# An antibody Fv against a RelE/StbE family toxin

The starting design is an antibody Fv that sits over a short stretch of loop and helix on its target, a bacterial type II toxin-antitoxin mRNA interferase toxin of the RelE/StbE family.

Starting design: VH: QVQLVQSGAEVKKPGASVKVSCKASGYTFTDYFINWMRQAPGQGLEWMGWIEVVAEYTTYADKFQGRVTFTLDTSISTAYMELSRLRSDDTAVYYCARMPAKPGQYYIDKWGQGTLVTVSS VL: DVVMTQSPLSLPVTLGQPASISCRSSQSLLSSIGITRLHWYLQKPGQSPQLLIYLVSNRGWGVPDRFSGSGSGTDFTLKISRVEAEDVGVYYCMQYVHLPPTFGQGTKLEIK

Target: MEIIYTSKFRREYKRLPDKIKSIAEQNEKVFRDNPFNPALDTHKLHGRLKEFWSFSIGYKYRIIFEFANKDTAYFHSTGNHDIYQ

Computed backbone of the complex, before any changes:
Amino acid sequence: MEIIYTSKFRREYKRLPDKIKSIAEQNEKVFRDNPFNPALDTHKLHGRLKEFWSFSIGYKYRIIFEFANKDTAYFHSTGNHDIYQ
Amino acid sequence: QVQLVQSGAEVKKPGASVKVSCKASGYTFTDYFINWMRQAPGQGLEWMGWIEVVAEYTTYADKFQGRVTFTLDTSISTAYMELSRLRSDDTAVYYCARMPAKPGQYYIDKWGQGTLVTVSS
Amino acid sequence: DVVMTQSPLSLPVTLGQPASISCRSSQSLLSSIGITRLHWYLQKPGQSPQLLIYLVSNRGWGVPDRFSGSGSGTDFTLKISRVEAEDVGVYYCMQYVHLPPTFGQGTKLEIK
């Protein structure tokens, strides 16, 4: 799985706590191998985000992404659970 | 009524392939993963893999990697499992099963009736 | 792979008596989001498996309240308060935290 980072994602990632960044790096490796590994708790979003997915990076923090194709994902947003709000 | 109805029993020779179908009804097919398991005679259950229905993303257990393929026909709410290069120890009942694509919840809540595949010389 | 070990493997029980089945995992089943993904299934003779308990202690739809589950970390228990004839079959625990998902060996419950 190839990952493309948006400018929004890059900005939001920089603001993550260092503890969360460490988990995000580990979970990104898991995501590259299998985006549906149960450790990630990947699920499709609903409502205004219905075309997007999210996976866990611990402590209620998540990454919002979409599939560009079967081999490539765009990482759009990251933060705590409130980023859905 | 939620149902997963599998294709009928098959008898195969070693080296052949088998394709088992699993037709879903009574629920929204795209809201669930389809898991595949097998059970050799008198033995326990073994997970073969799953397919996430929306992304059509497959995950295979290492033991079956390179021999198994999961496919879908979403127009008829049907999943397929094809196992190639069959050998006698592939004789088993094969099950499809659904799992909700819900946050935090990774459990199978409905199983198909099973498909006996017998591999014999 | 996570090994799921059930005890006992054979469980003869007198009708109306309680029964208890142990399941131990080789690794913690607490997920990264704080949910424990340990489940129980019953396979009655000649049937496909059916869900009994999900996420340690939640009964599946239509499952009688004589079935209960408990445990945490690596040690889990399924209890039947009063065994009935329809409870005969093979009980499996299953973990869905780690890939690949794995089952216990099964516990065959029989009426004495």
């Amino acid at each position: 799985m190839e990952i493309i980072y948006t400018s929004k994602f890059r900005r939001e990632y920089k603001r993550l706590p260092d503890k969360i960044k460490s988990i995000a790096e580990q979970n990104e490796k898991v995501f590259r191998d299998n985006p549906f590994n149960p450790a990630l708790d990947t699920h499709k979003l609903h409502g205004r985000l219905k075309e997007f997915w999210s996976f866990s990076i611990g402590y209620k923090y998540r990454i919002i992404f979409e599939f560009a194709n079967k081999d490539t994902a765009y990482f759009h947003s990251t933060g705590n659970h409130d980023i859905y709000q | 009524q939620v149902q997963l109805v599998q294709s009928g029993a098959e008898v195969k020779k070693p080296g052949a392939s088998v394709k088992v179908s699993c037709k879903a009804s009574g629920y929204t097919f795209t809201d669930y993963f389809i898991n595949w398991m097998r059970q050799a005679p008198g033995q326990g259950l073994e997970w073969m893999g799953w397919i996430e229905v929306v992304a059509e993303y497959t995950t295979y257990a290492d033991k079956f990697q390179g021999r198994v393929t999961f496919t879908l026909d979403t127009s008829i709410s049907t999943a397929y499992m094809e196992l190639s290069r069959l050998r006698s120890d592939d004789t088993a009942v094969y099950y499809c099963a659904r799992m909700p694509a819900k946050p935090g919840q990774y459990y199978i809540d409905k199983w198909g009736q099973g498909t006996l595949v017998t591999v014999s010389s | 792979d996570v090994v799921m070990t059930q005890s006992p493997l054979s469980l003869p029980v007198t009708l109306g008596q309680p029964a208890s089945i142990s399941c131990r995992s080789s690794q913690s089943l607490l997920s990264s989001i704080g949910i424990t993904r340990l489940h129980w299934y019953l396979q009655k003779p000649g049937q496909s498996p059916q869900l009994l308990i999900y996420l340690v202690s939640n009964r599946g739809w239509g499952v009688p309240d004589r079935f209960s589950g408990s445990g945490s970390g690596t040690d889990f228990t399924l209890k039947i308060s009063r065994v009935e004839a329809e409870d005969v079959g093979v009980y499996y625990c299953m973990q869905y935290v780690h890939l690949p998902p794995t089952f216990g060996q099964g516990t065959k419950l029989e009426i004495k």

Binder residues carry H: (heavy) or L: (light) and are numbered sequentially along each chain; target residues have no prefix. All structures and binding effects are model predictions, and experiments might disagree.

Target F36 is surrounded by H:F33, H:W50, H:E52, H:A55 and H:Y57. Helical P38 lies against H:W50, H:Y106, L:Y96 and L:L99, while D41 forms a salt bridge with L:R37 and a hydrogen bond with the H:G104 backbone. Each mutant is built on, and compared with, the baseline, meaning the best design so far.

## 1. H:Y57->W/H:T59->Y

In CDR-H2, H:Y57 rests on P35 and F36, and H:T59 hydrogen-bonds to N34. Enlarging both is disfavored by the calculation. The mutant cannot be placed reliably; crowding is plausible, but neither edit can be singled out.

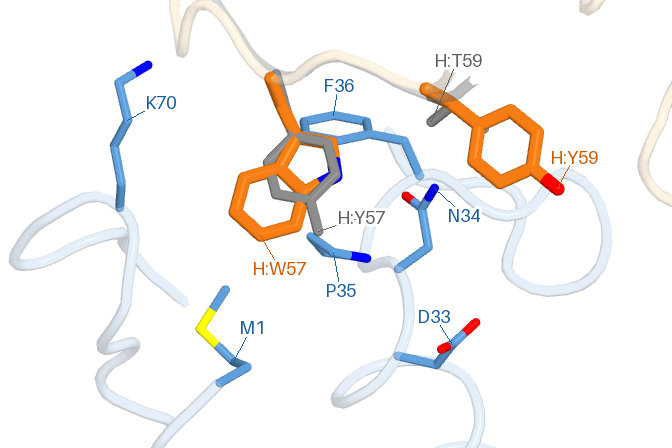
H:Y57->W/H:T59->Y near N34, P35 and F36, with old side chains gray, new ones orange and target residues blue. Each close-up shows one of several predicted models, with close polar atoms joined by dashes; the text follows the consensus of the predictions, so the two can differ.

## 2. H:V54->Y

H:V54 in CDR-H2 contacts K44 and W53. With tyrosine, predicted affinity is essentially unchanged, and the baseline stays. The new residue keeps both contacts and hydrogen-bonds to E51, perhaps only replacing a bond to water.

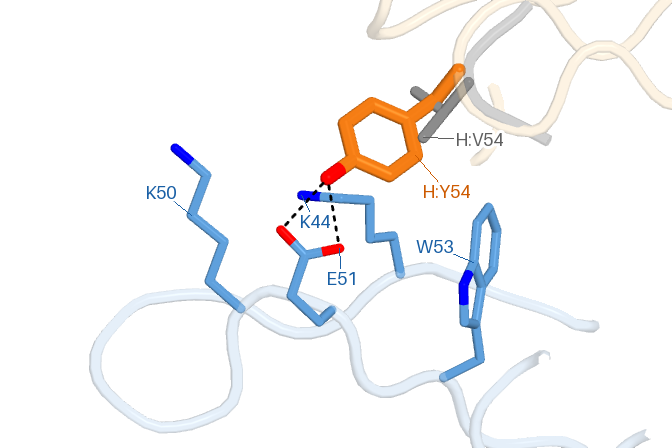
H:V54->Y beside K44, E51 and W53.

## 3. H:E52->D/L:Y96->W

H:E52 in CDR-H2 lies against F36 and W53, while L:Y96 in CDR-L3 meets P38. The pair brings a large predicted loss. No dependable structure emerges, though shortening one side chain and enlarging the other may spoil the central packing.

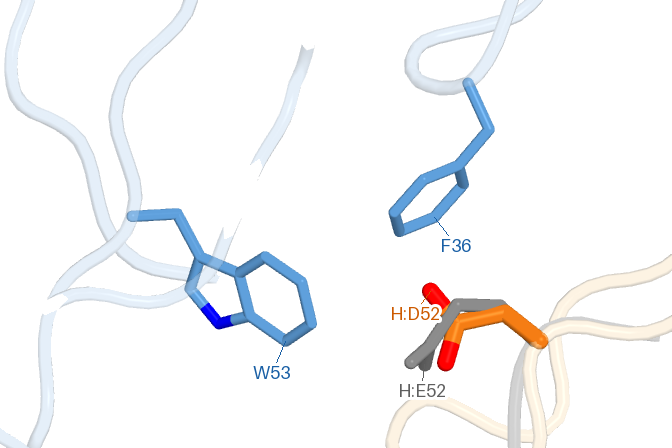
H:E52->D with F36 and W53.

## 4. H:Y57->T

Threonine replaces the ring covering P35 and F36. Predicted affinity decreases sharply. The binding geometry is uncertain, but a short, branched side chain probably cannot cover this nonpolar surface.

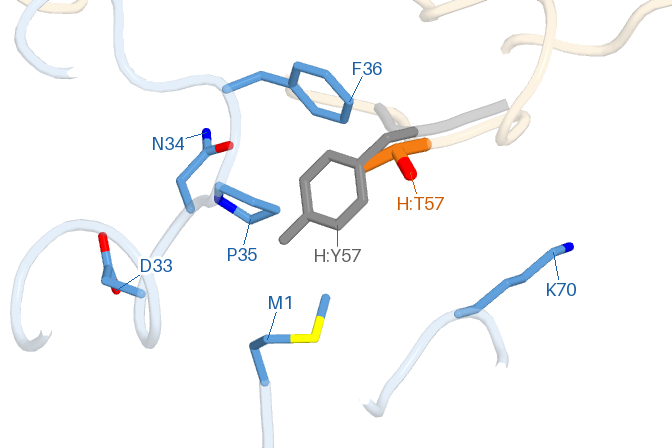
H:Y57->T near N34, P35 and F36.

## 5. H:Y106->N/L:S32->W

H:Y106 in CDR-H3 touches P38 and D41 and hydrogen-bonds to the T42 backbone; L:S32 in CDR-L1 bonds to the A39 backbone. This mutant is a poorer predicted binder. Its placement is unresolved, and either lost ring packing or added tryptophan bulk could be responsible.

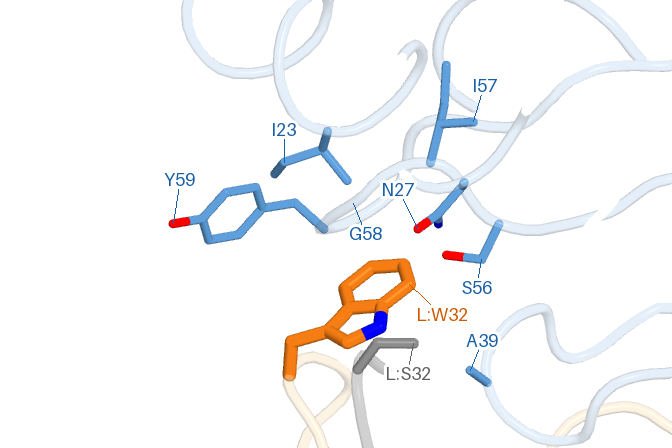
L:S32->W with A39, I57 and Y59.

## 6. H:E52->H

Histidine replaces the glutamate against F36 and W53. The modelled interface improves, and this mutant becomes the baseline. The partners are unchanged, suggesting that a largely neutral ring suits these aromatics better than a carboxylate, which is costly to remove from water.

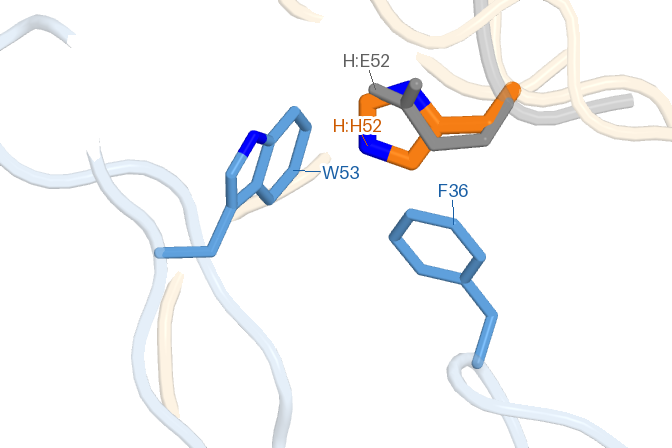
H:E52->H beside F36 and W53.

## 7. L:V97->S

L:V97 in CDR-L3 only grazes P38 and A39. Serine gives a predicted gain and is carried forward. Its own contact remains marginal, but H:Y106 gains a hydrogen bond to the F36 backbone and L:R37 settles against P38, while L:S32 loses its bond to A39. The benefit may come indirectly, from neighboring loops adjusting.

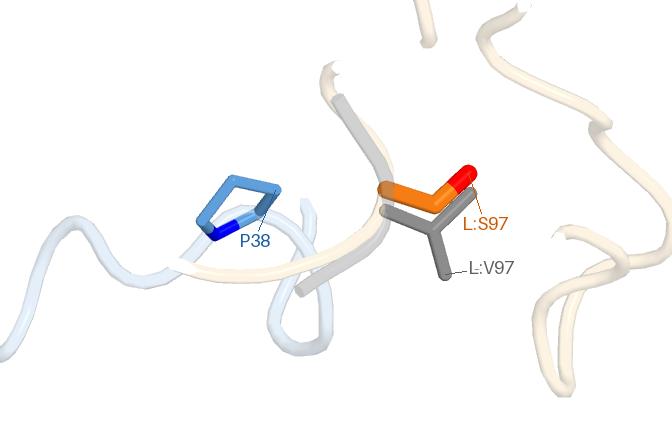
L:V97->S near P38.

## 8. H:Y57->W/L:R37->Y

H:Y57 now spans N34, P35 and F36. L:R37 in CDR-L1 touches P38, bonds to its backbone and pairs with D41. The modelled interface deteriorates with these edits.

Tryptophan reaches M1, F67 and K70, but L:Y37 keeps only the P38 packing. L:Y96 also leaves P38, and H:Y106 switches its backbone partner from F36 to T42. Losing arginine's polar bonds may outweigh the extra surface, although the edits are not tested separately.

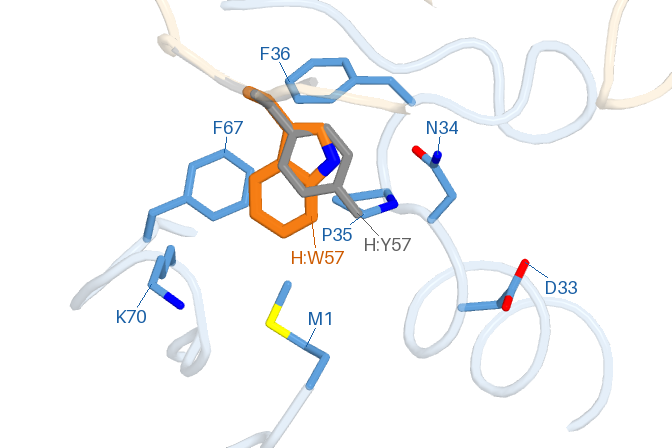
H:Y57->W among M1, P35, F36, F67 and K70.

## 9. L:L99->K

L:L99 in CDR-L3 nestles against N34, N37 and P38. Lysine is strongly disfavored by the calculation. No trustworthy arrangement results, possibly because a charge replaces snug nonpolar packing.

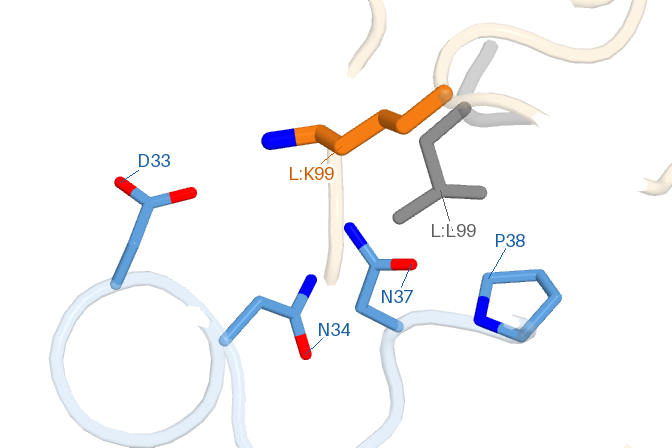
L:L99->K near N34, N37 and P38.

## 10. L:L99->Y

The same leucine, against N34, N37 and P38, becomes tyrosine. The result is a much poorer predicted binder. Its orientation is also uncertain; taken with lysine, this suggests a site suited to compact, nonpolar side chains.

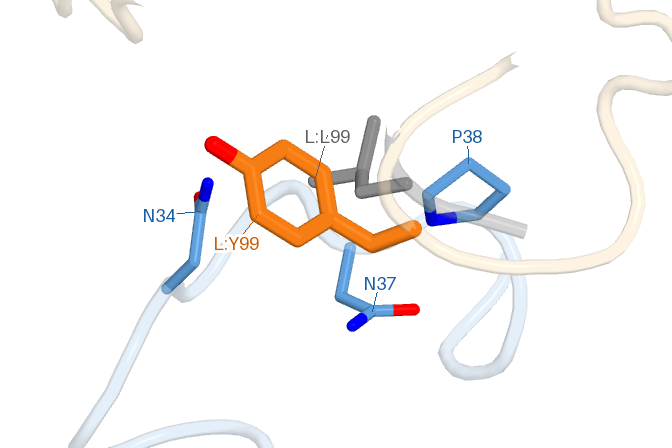
L:L99->Y with N34, N37 and P38.

## 11. L:S32->G

L:S32 now only brushes A39 and Y59. Glycine leaves predicted affinity about level and is not adopted. It makes no lasting contact, while H:V54 picks up K44. The serine seems to contribute little in this baseline.

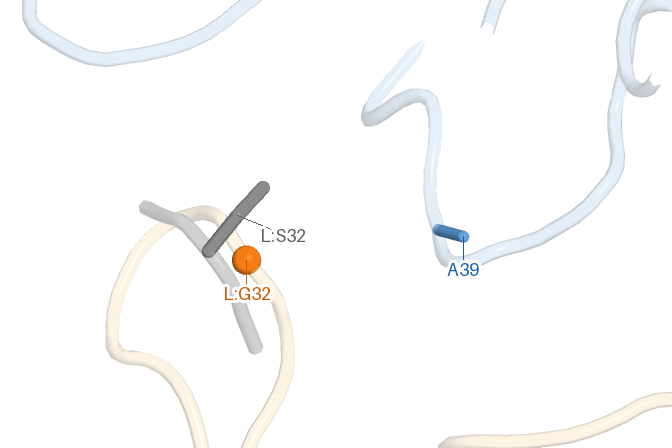
L:S32->G beside A39.

## 12. H:F33->L/H:Y106->W

H:F33 in CDR-H1 touches F36; H:Y106 bonds to the F36 backbone and rests on P38. Together the edits produce a predicted loss. Leucine loses steady contact, and tryptophan covers F36 and P38 without the hydrogen bond. Either change could loosen the hold on F36.

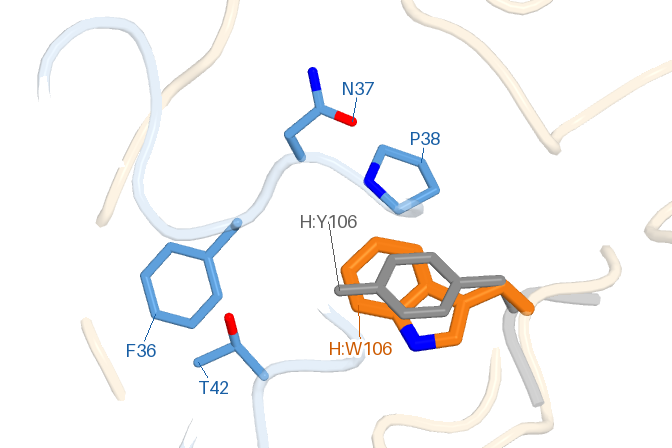
H:Y106->W near F36, P38 and T42.

## 13. H:P103->L

H:P103 in CDR-H3 leans on target H43. With leucine, predicted affinity decreases. The new side chain leaves H43 and merely skims D41, and the bond from H:G104 to D41 disappears. Proline's rigidity probably helps position the neighboring backbone.

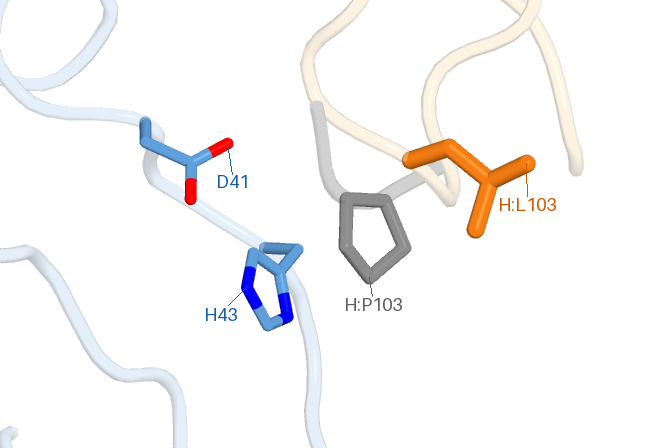
H:P103->L with target D41 and H43.

## 14. H:G104->Y/L:L99->V

H:G104 bonds through its backbone to D41, and L:L99 contacts N34, N37 and P38. The calculation disfavors this combination. Tyrosine keeps the bond and adds packing against D41, while valine no longer reaches N34. Shorter reach or strain from replacing glycine could explain the loss.

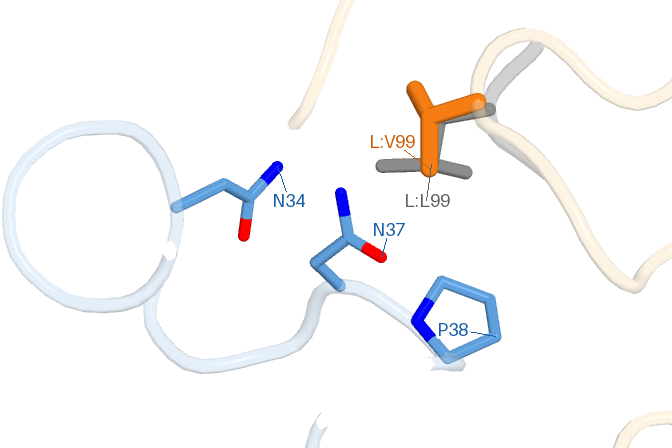
L:L99->V beside N34, N37 and P38.

## 15. H:K102->G/L:H98->Y

Neither H:K102 in CDR-H3 nor L:H98 in CDR-L3 touches the target consistently. Predicted affinity increases, and both edits enter the baseline. Glycine just grazes H43 and tyrosine has no stable partner, so the contacts explain neither the gain nor which edit supplies it.

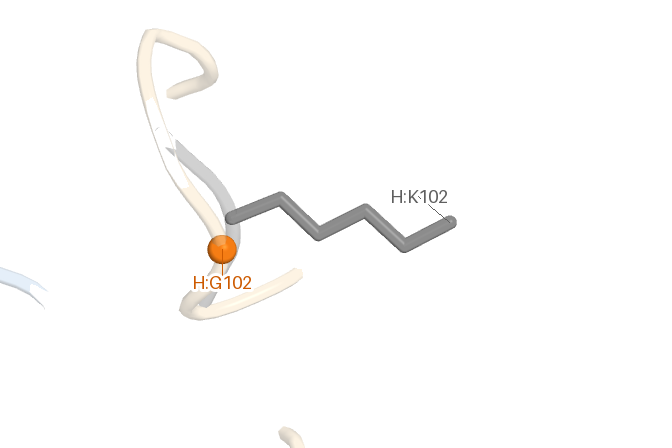
H:K102->G, with no target residue close enough to draw.

## 16. H:V54->M/H:G102->Y

H:V54 rests on W53, and H:G102 lightly touches H43. This mutant is a poorer predicted binder, so the baseline stands. Methionine adds K44 and tyrosine lies against H43 and H46, but H:P103 loses H43 and H:G104 loses its bond to D41. The added bulk may displace CDR-H3, though neither edit is isolated.

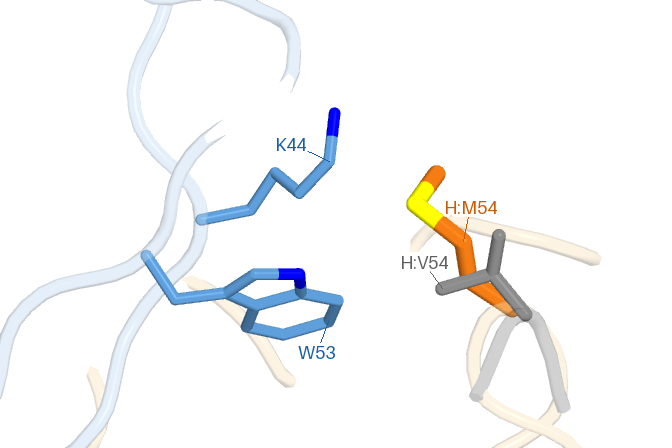
H:V54->M near K44 and W53.

## The final design and what the target wants

The best design is mutant 15, carrying H:E52->H/H:K102->G/L:V97->S/L:H98->Y. It is a far better predicted binder than the start, with a confidently modelled interface.

Final design: VH: QVQLVQSGAEVKKPGASVKVSCKASGYTFTDYFINWMRQAPGQGLEWMGWIHVVAEYTTYADKFQGRVTFTLDTSISTAYMELSRLRSDDTAVYYCARMPAGPGQYYIDKWGQGTLVTVSS VL: DVVMTQSPLSLPVTLGQPASISCRSSQSLLSSIGITRLHWYLQKPGQSPQLLIYLVSNRGWGVPDRFSGSGSGTDFTLKISRVEAEDVGVYYCMQYSYLPPTFGQGTKLEIK

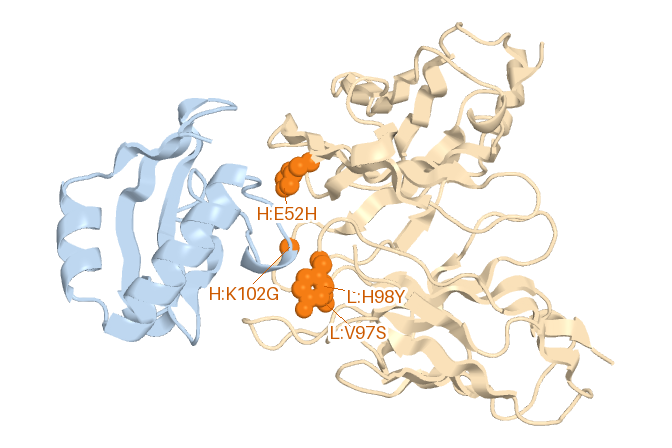
The final complex, with the target pale blue, the binder pale orange and side chains that differ from the start as orange spheres.

The predictions favor an interface built around F36, P38 and D41. F36 suits aromatic neighbors: H:F33, H:W50, H:Y57 and histidine in preference to glutamate at H:52. P38 is covered by L:Y96, H:Y106 and the compact, nonpolar L:L99. D41 takes polar partners, namely L:R37 and the H:G104 backbone, which H:P103 appears to position.

At the margins, the calculation favors serine at L:97 and the pair H:G102 and L:Y98, and tolerates tyrosine at H:54 or glycine at L:32. It argues against threonine at H:57, lysine or tyrosine at L:99, and larger side chains that add contact at the expense of the bonds to D41.